The target is a DUF6894 domain-containing protein from the Rhizobium/Agrobacterium group, and the sequence used here may be just one domain of it. The site spans several strands, a helical stretch and neighbouring loops, mixing hydrophobic side chains with acidic and basic ones.

Target sequence: MPSYYFHVRSSGLRYDDKEGSELKNNDAALSEAEMSAREVSADRLRRGLPNDEALFEVQDASGSLVGTVPFPRMSG

The binder is a nanobody of 123 residues, numbered sequentially along the chain instead of by an antibody scheme.

Starting nanobody: QVQLVETGGGLVQAGGSLRLSCAASGSDSMIFTMGWFRQAPGKEREFVATINWVLGRTYYADSVKGRFTISRDNGKNMVYLQMHSLKPEDTAIYYCAAVQGLDVTDASDFDYWGQGTQVTVSS

All structures and effects on binding described here are computed by a model, not measured. Each step edits the parent, meaning the best design so far, and is compared with it.

At the start, the nanobody's CDR1 and framework lie against the target's Arg44, Arg47 and Phe71. CDR2 reaches Phe6, Ser36, Phe56 and the loop from Asp17 to Ser21, while CDR3 meets Tyr15 and Asp17.

What happens when L55E puts an acidic side chain into CDR2?

Prediction: Binding is expected to be much weaker. The nanobody's Leu55 packs against the target's Phe6 and Phe56, whereas the glutamate variant has no reliable modelled pose. A charged group probably loses too much hydration beside these aromatic rings. The parent stays.

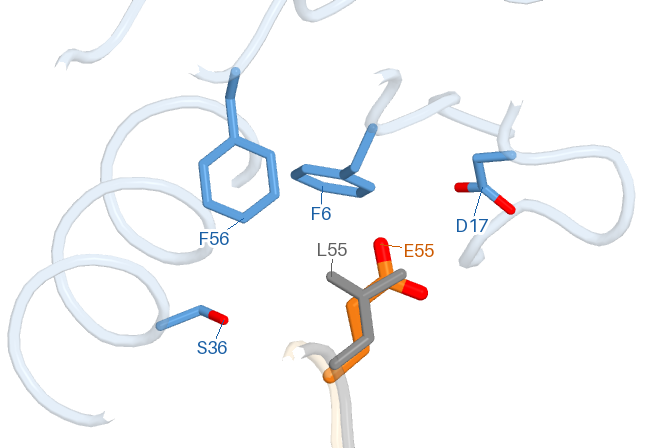
L55E is laid onto the parent's pose near Phe6, Asp17, Ser36 and Phe56, with the old side chain gray, the new one orange and target residues blue. In every panel, a dashed line is a polar contact in that particular model; the text goes by what most predictions agree on, which may be fewer bonds.

How does R57K, which exchanges one positive CDR2 residue for another, affect binding?

Prediction: The edit is expected to reduce affinity sharply and is dropped. Arg57 forms a salt bridge with the target's Asp17, lies against Glu19 and Gly20, and hydrogen-bonds to Ser21 and the Gly20 backbone. With lysine, the model cannot place the nanobody with confidence. Charge alone seems insufficient: arginine's flat guanidinium group can engage more partners at once than lysine's amine.

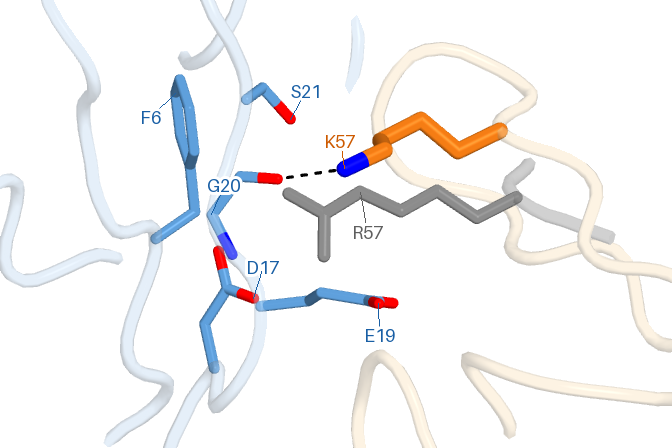
R57K is shown with the target's Asp17, Glu19, Gly20 and Ser21.

What follows from T105R/D111A, at two CDR3 positions that have no steady contact with the target?

Prediction: Modelled binding is stronger, and this design becomes the parent. Arg105 forms a salt bridge with the target's Glu19, while Ala111 stays out of contact. Elsewhere, the nanobody's Gly75 gains a backbone hydrogen bond to Asp43 and its Leu102 packs on Val8, though its Val54 loses a backbone hydrogen bond to Ser36. The salt bridge may help, as may a less negative CDR3 beside an acidic loop, but neither edit is tested alone.

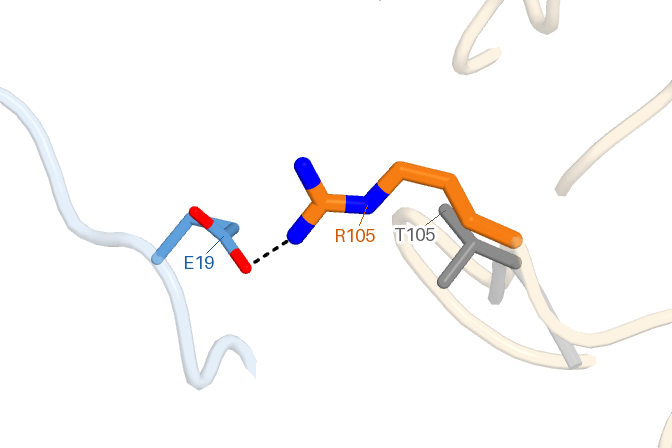
T105R is shown with the target's Glu19.

Where does V54M/Q100V lead, with a longer side chain in CDR2 and a nonpolar one in CDR3?

Prediction: The pair is expected to reduce affinity and is not kept. Val54 packs on the target's Val40 and Phe56; methionine keeps Val40 and reaches Val8 and Phe71, but leaves Phe56. Val100 rests against Tyr15 just as glutamine does, and the nanobody's Asp103 gains a hydrogen bond to the Glu19 backbone. New contacts need not mean a better fit, and either edit could be responsible.

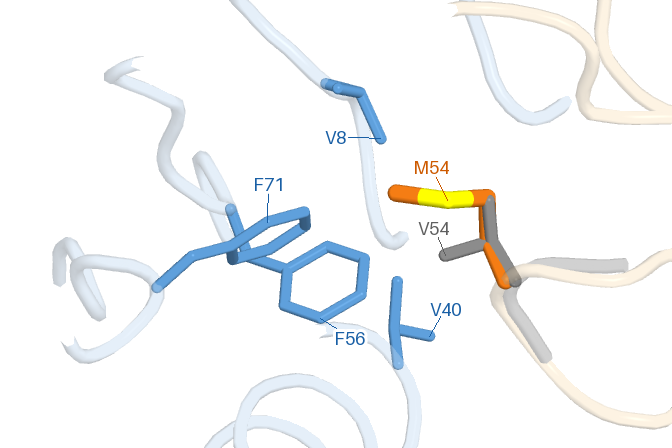
V54M is shown with the target's Val8, Val40, Phe56 and Phe71.

What is the effect of W53L, which replaces a large aromatic residue in CDR2 with a smaller aliphatic one?

Prediction: The edit is expected to enhance affinity greatly, and it is carried forward. In the parent, Trp53 hydrogen-bonds to the target's Asp43. Leucine gives up that bond and only grazes Val40, so the contacts do not explain the gain. One possibility is that the bulky ring hinders the nanobody from settling against the helix.

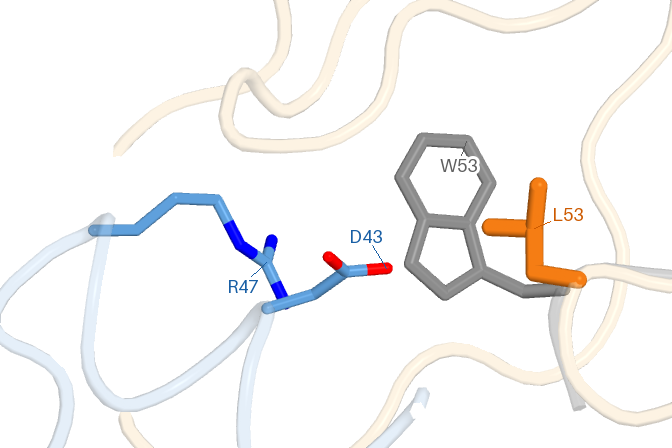
W53L is shown with the target's Asp43 and Arg47.

Asp103 in CDR3 sits near the target's Asp17, so what does reversing its charge with D103K do?

Prediction: Binding comes out far weaker in the model, and the parent stands. Asp103 packs against Glu19 despite the like charge nearby, and the lysine variant finds no dependable pose. The contacts offer little explanation. Aspartate may help shape CDR3, or lysine may crowd the nanobody's own arginines at this loop.

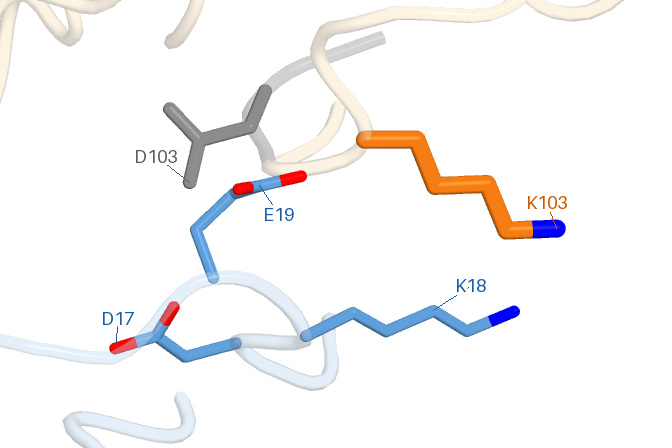
D103K is shown with the target's Asp17, Lys18 and Glu19.

How does the neighbouring CDR3 position respond to L102E?

Prediction: A large drop in affinity is expected, so the edit is discarded. Leu102 packs against the target's Val8, Tyr15 and Asp17, and with glutamate the binding mode becomes uncertain. The likely cost is replacing hydrophobic packing with a poorly hydrated charge, here also close to an acidic residue.

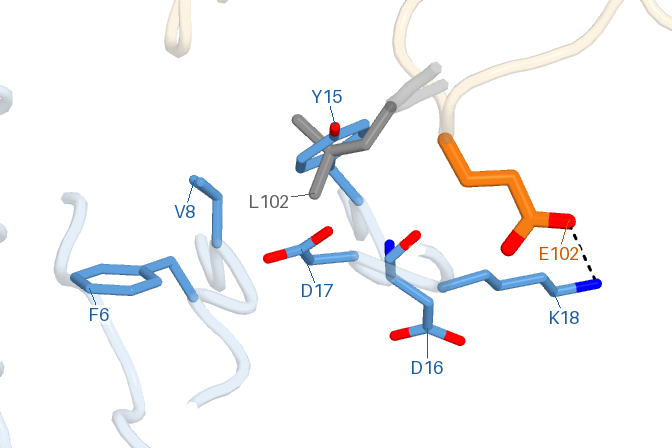
L102E is shown with the target's Phe6, Val8, Tyr15 and Asp17.

What does Q100R, a longer and positively charged side chain in CDR3, bring?

Prediction: This edit is expected to enhance affinity, giving a new parent. Gln100 only packs on the target's Tyr15 at this stage. Arginine keeps that packing and adds hydrogen bonds to Ser10 and Tyr15, probably because its length and hydrogen-bond donors let it reach both. The nanobody's framework residue Asn74 also comes to rest against Asp43.

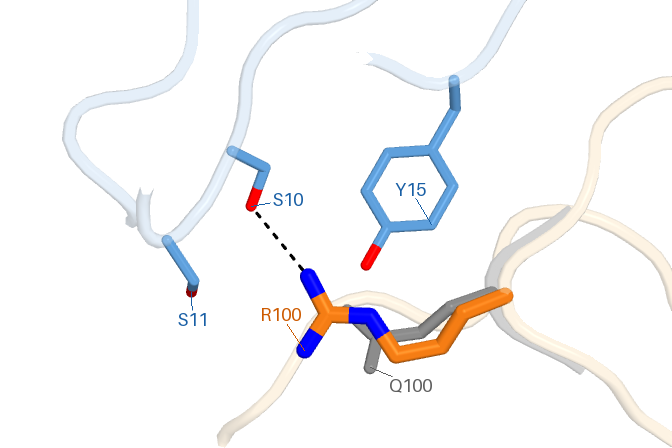
Q100R is shown with the target's Ser10, Ser11 and Tyr15.

Back in CDR2, how does a positive charge fare with L55R?

Prediction: Predicted binding is much weaker, and leucine stays. Arg55 keeps contact with the target's Phe6, hydrogen-bonds to Ser21 and forms a salt bridge with Glu32, but it loses Phe56. CDR1 shifts as well: Ser29 takes over the backbone hydrogen bond to Arg44 from Asp28 and bonds to Asp52, while Met30 leaves Arg44 and Asp52 for Ser10. Together with L55E, this suggests that position 55 needs hydrophobic packing on both phenylalanines, which new polar contacts do not replace.

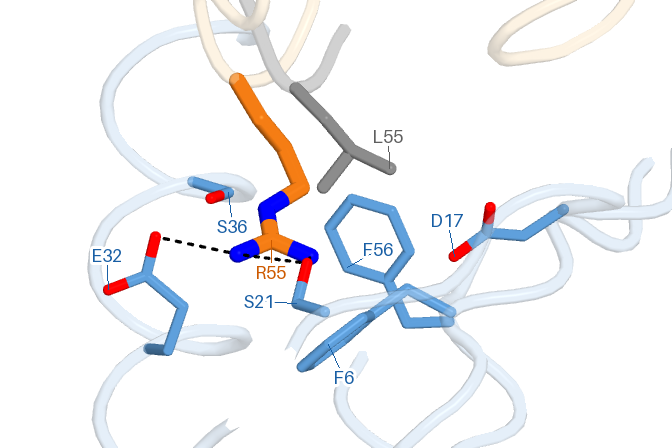
L55R is shown with the target's Phe6, Ser21, Glu32 and Phe56.

What happens if R100E makes position 100 acidic?

Prediction: The change is expected to reduce affinity, so arginine is retained. Glu100 still packs on the target's Tyr15, but the hydrogen bonds to Ser10 and Tyr15 disappear. Glutamine, valine and glutamate all manage the packing, so the added bonds plausibly set arginine apart.

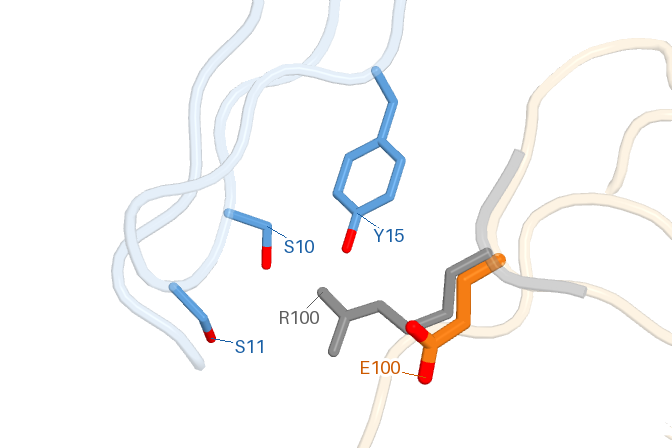
R100E is shown with the target's Ser10, Ser11 and Tyr15.

In CDR1, what comes of trading a ring for a branched chain with F32I?

Prediction: Computed binding is weaker, and the edit is set aside. Phe32 spans the target's Val8 and Tyr15, whereas isoleucine reaches only Tyr15. The loop also rearranges: Ser29 replaces Asp28 in bonding to Arg44 and picks up Leu49 and Asp52, while Met30 loses Arg44 and Phe71. The ring may both cover the strands and hold CDR1 in position.

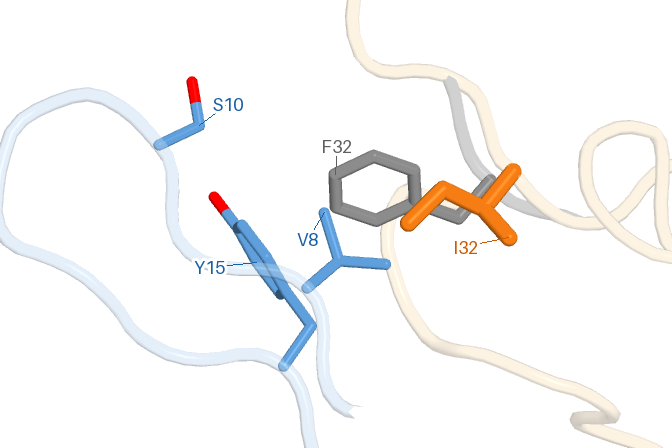
F32I is shown with the target's Val8, Ser10 and Tyr15.

Next door in CDR1, what does removing a methyl group with T33S do?

Prediction: Expected affinity is about the same, and the parent is kept. Neither threonine nor serine makes steady contact with the target, which probably explains why this small edit matters so little.

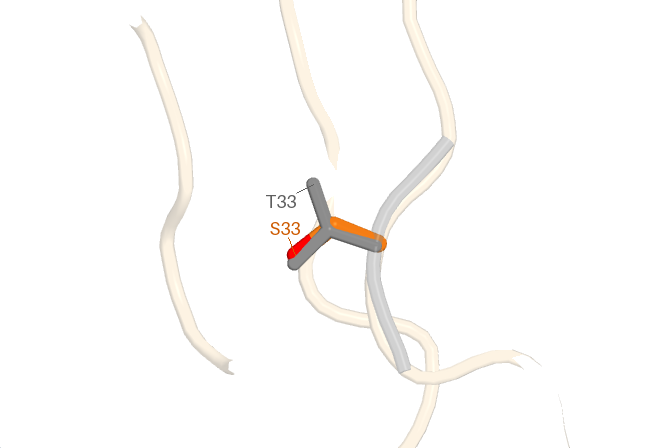
T33S is shown with no target residue close enough to draw.

How does D106E, which lengthens an acidic side chain in CDR3, turn out?

Prediction: Modelled binding is essentially unchanged, so the edit is not adopted. The charge is preserved, and neither side chain holds a contact with the target. The nanobody's Met30 gains packing on Val40 without a clear benefit.

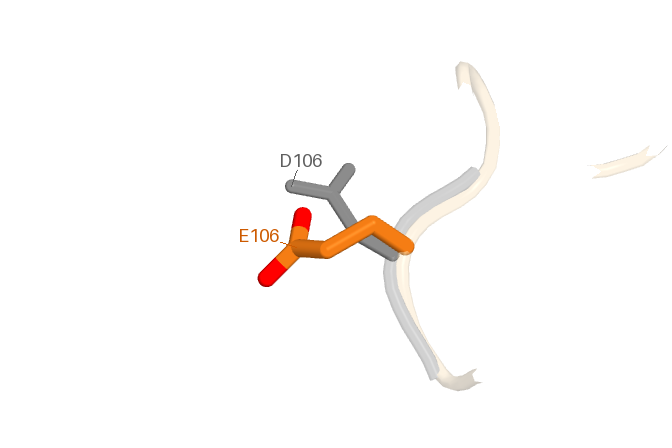
D106E is shown, with the target too distant for any of its residues to appear.

With the target's Asp17 nearby, what does L102K do in CDR3?

Prediction: Affinity is expected to fall steeply, and the parent remains. Leucine's contacts with Val8, Tyr15 and Asp17 give way to a complex the model cannot settle on. Since both charges fare badly here, the loss of hydrophobic packing is a better explanation than repulsion from Asp17 alone.

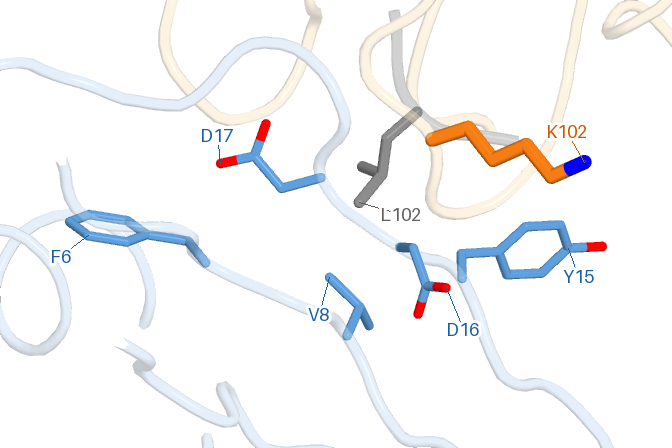
L102K is shown with the target's Val8, Tyr15, Asp16 and Asp17.

What results from M34A/V54I, which shortens a CDR1 side chain and slightly enlarges one in CDR2?

Prediction: Predicted binding is about level with the parent, and neither edit is kept. Position 34 has no steady target contact before or after. Val54 packs only on the target's Phe56 in this parent; isoleucine keeps that contact and adds Val40, while the nanobody's Asp28 gains Leu49. Isoleucine appears tolerated, although the two edits could offset each other.

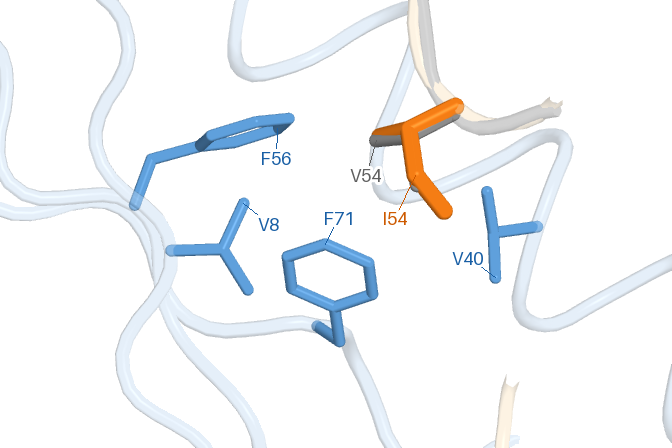
V54I is shown with the target's Val8, Val40, Phe56 and Phe71.

How does R57Y, an aromatic residue with a hydroxyl group, fare in CDR2?

Prediction: The model expects far weaker binding, and arginine stays. Arg57 ties together the target's Asp17, Gly20 and Ser21, while the tyrosine variant yields no trustworthy pose. Lysine keeps the charge and tyrosine offers a flat, hydrogen-bonding group, but this loop seems to need the combination that arginine provides.

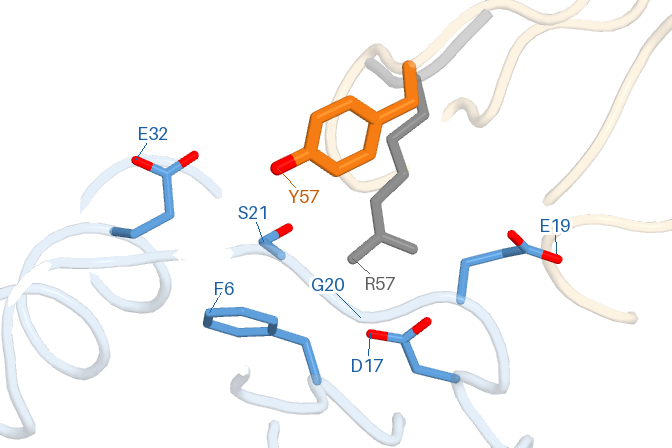
R57Y is laid onto the parent's pose near the target's Asp17, Glu19, Gly20 and Ser21.

The best design overall carries W53L/Q100R/T105R/D111A. Its predicted binding is much stronger than that of the starting nanobody, and its interface is modelled with confidence.

Final nanobody: QVQLVETGGGLVQAGGSLRLSCAASGSDSMIFTMGWFRQAPGKEREFVATINLVLGRTYYADSVKGRFTISRDNGKNMVYLQMHSLKPEDTAIYYCAAVRGLDVRDASDFAYWGQGTQVTVSS

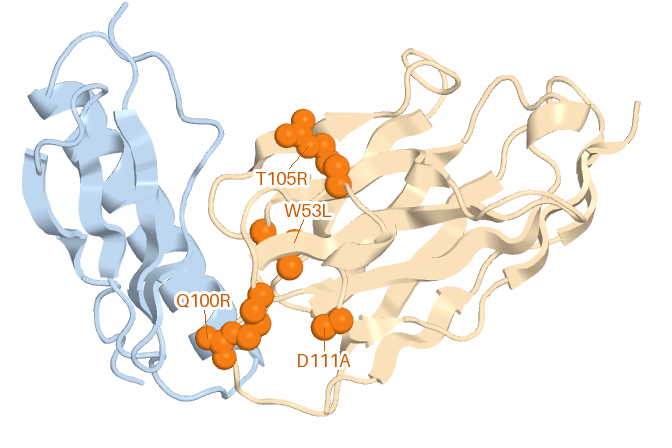
The whole final complex shows the target in pale blue and the nanobody in pale orange, with side chains that differ from the start as orange spheres.

For this target, the predictions favor a hydrophobic centre with polar contacts around it. On the nanobody, Leu55 covers the target's Phe6 and Phe56, Leu102 and Phe32 cover Val8 and Tyr15, and valine or perhaps isoleucine at 54 adds packing on Phe56. Around them, the predictions favor arginine at 57 for Asp17, Gly20 and Ser21, and at 100 for Ser10 and Tyr15. Arg105 pairs with Glu19, though its benefit is seen only together with D111A. Near the helix, leucine is preferred to tryptophan at 53, while Asp28, Met30, Asn74 and Asn77 supply contacts with the target's Asp43, Arg44 and Arg47 that no edit tests directly.

The predictions argue against either charge at 55 or 102, lysine or tyrosine at 57, glutamate at 100 and isoleucine at 32. They also disfavor lysine at 103, however inviting the nearby acidic loop looks. Conservative edits at 33 and 106, away from the target, make little computed difference.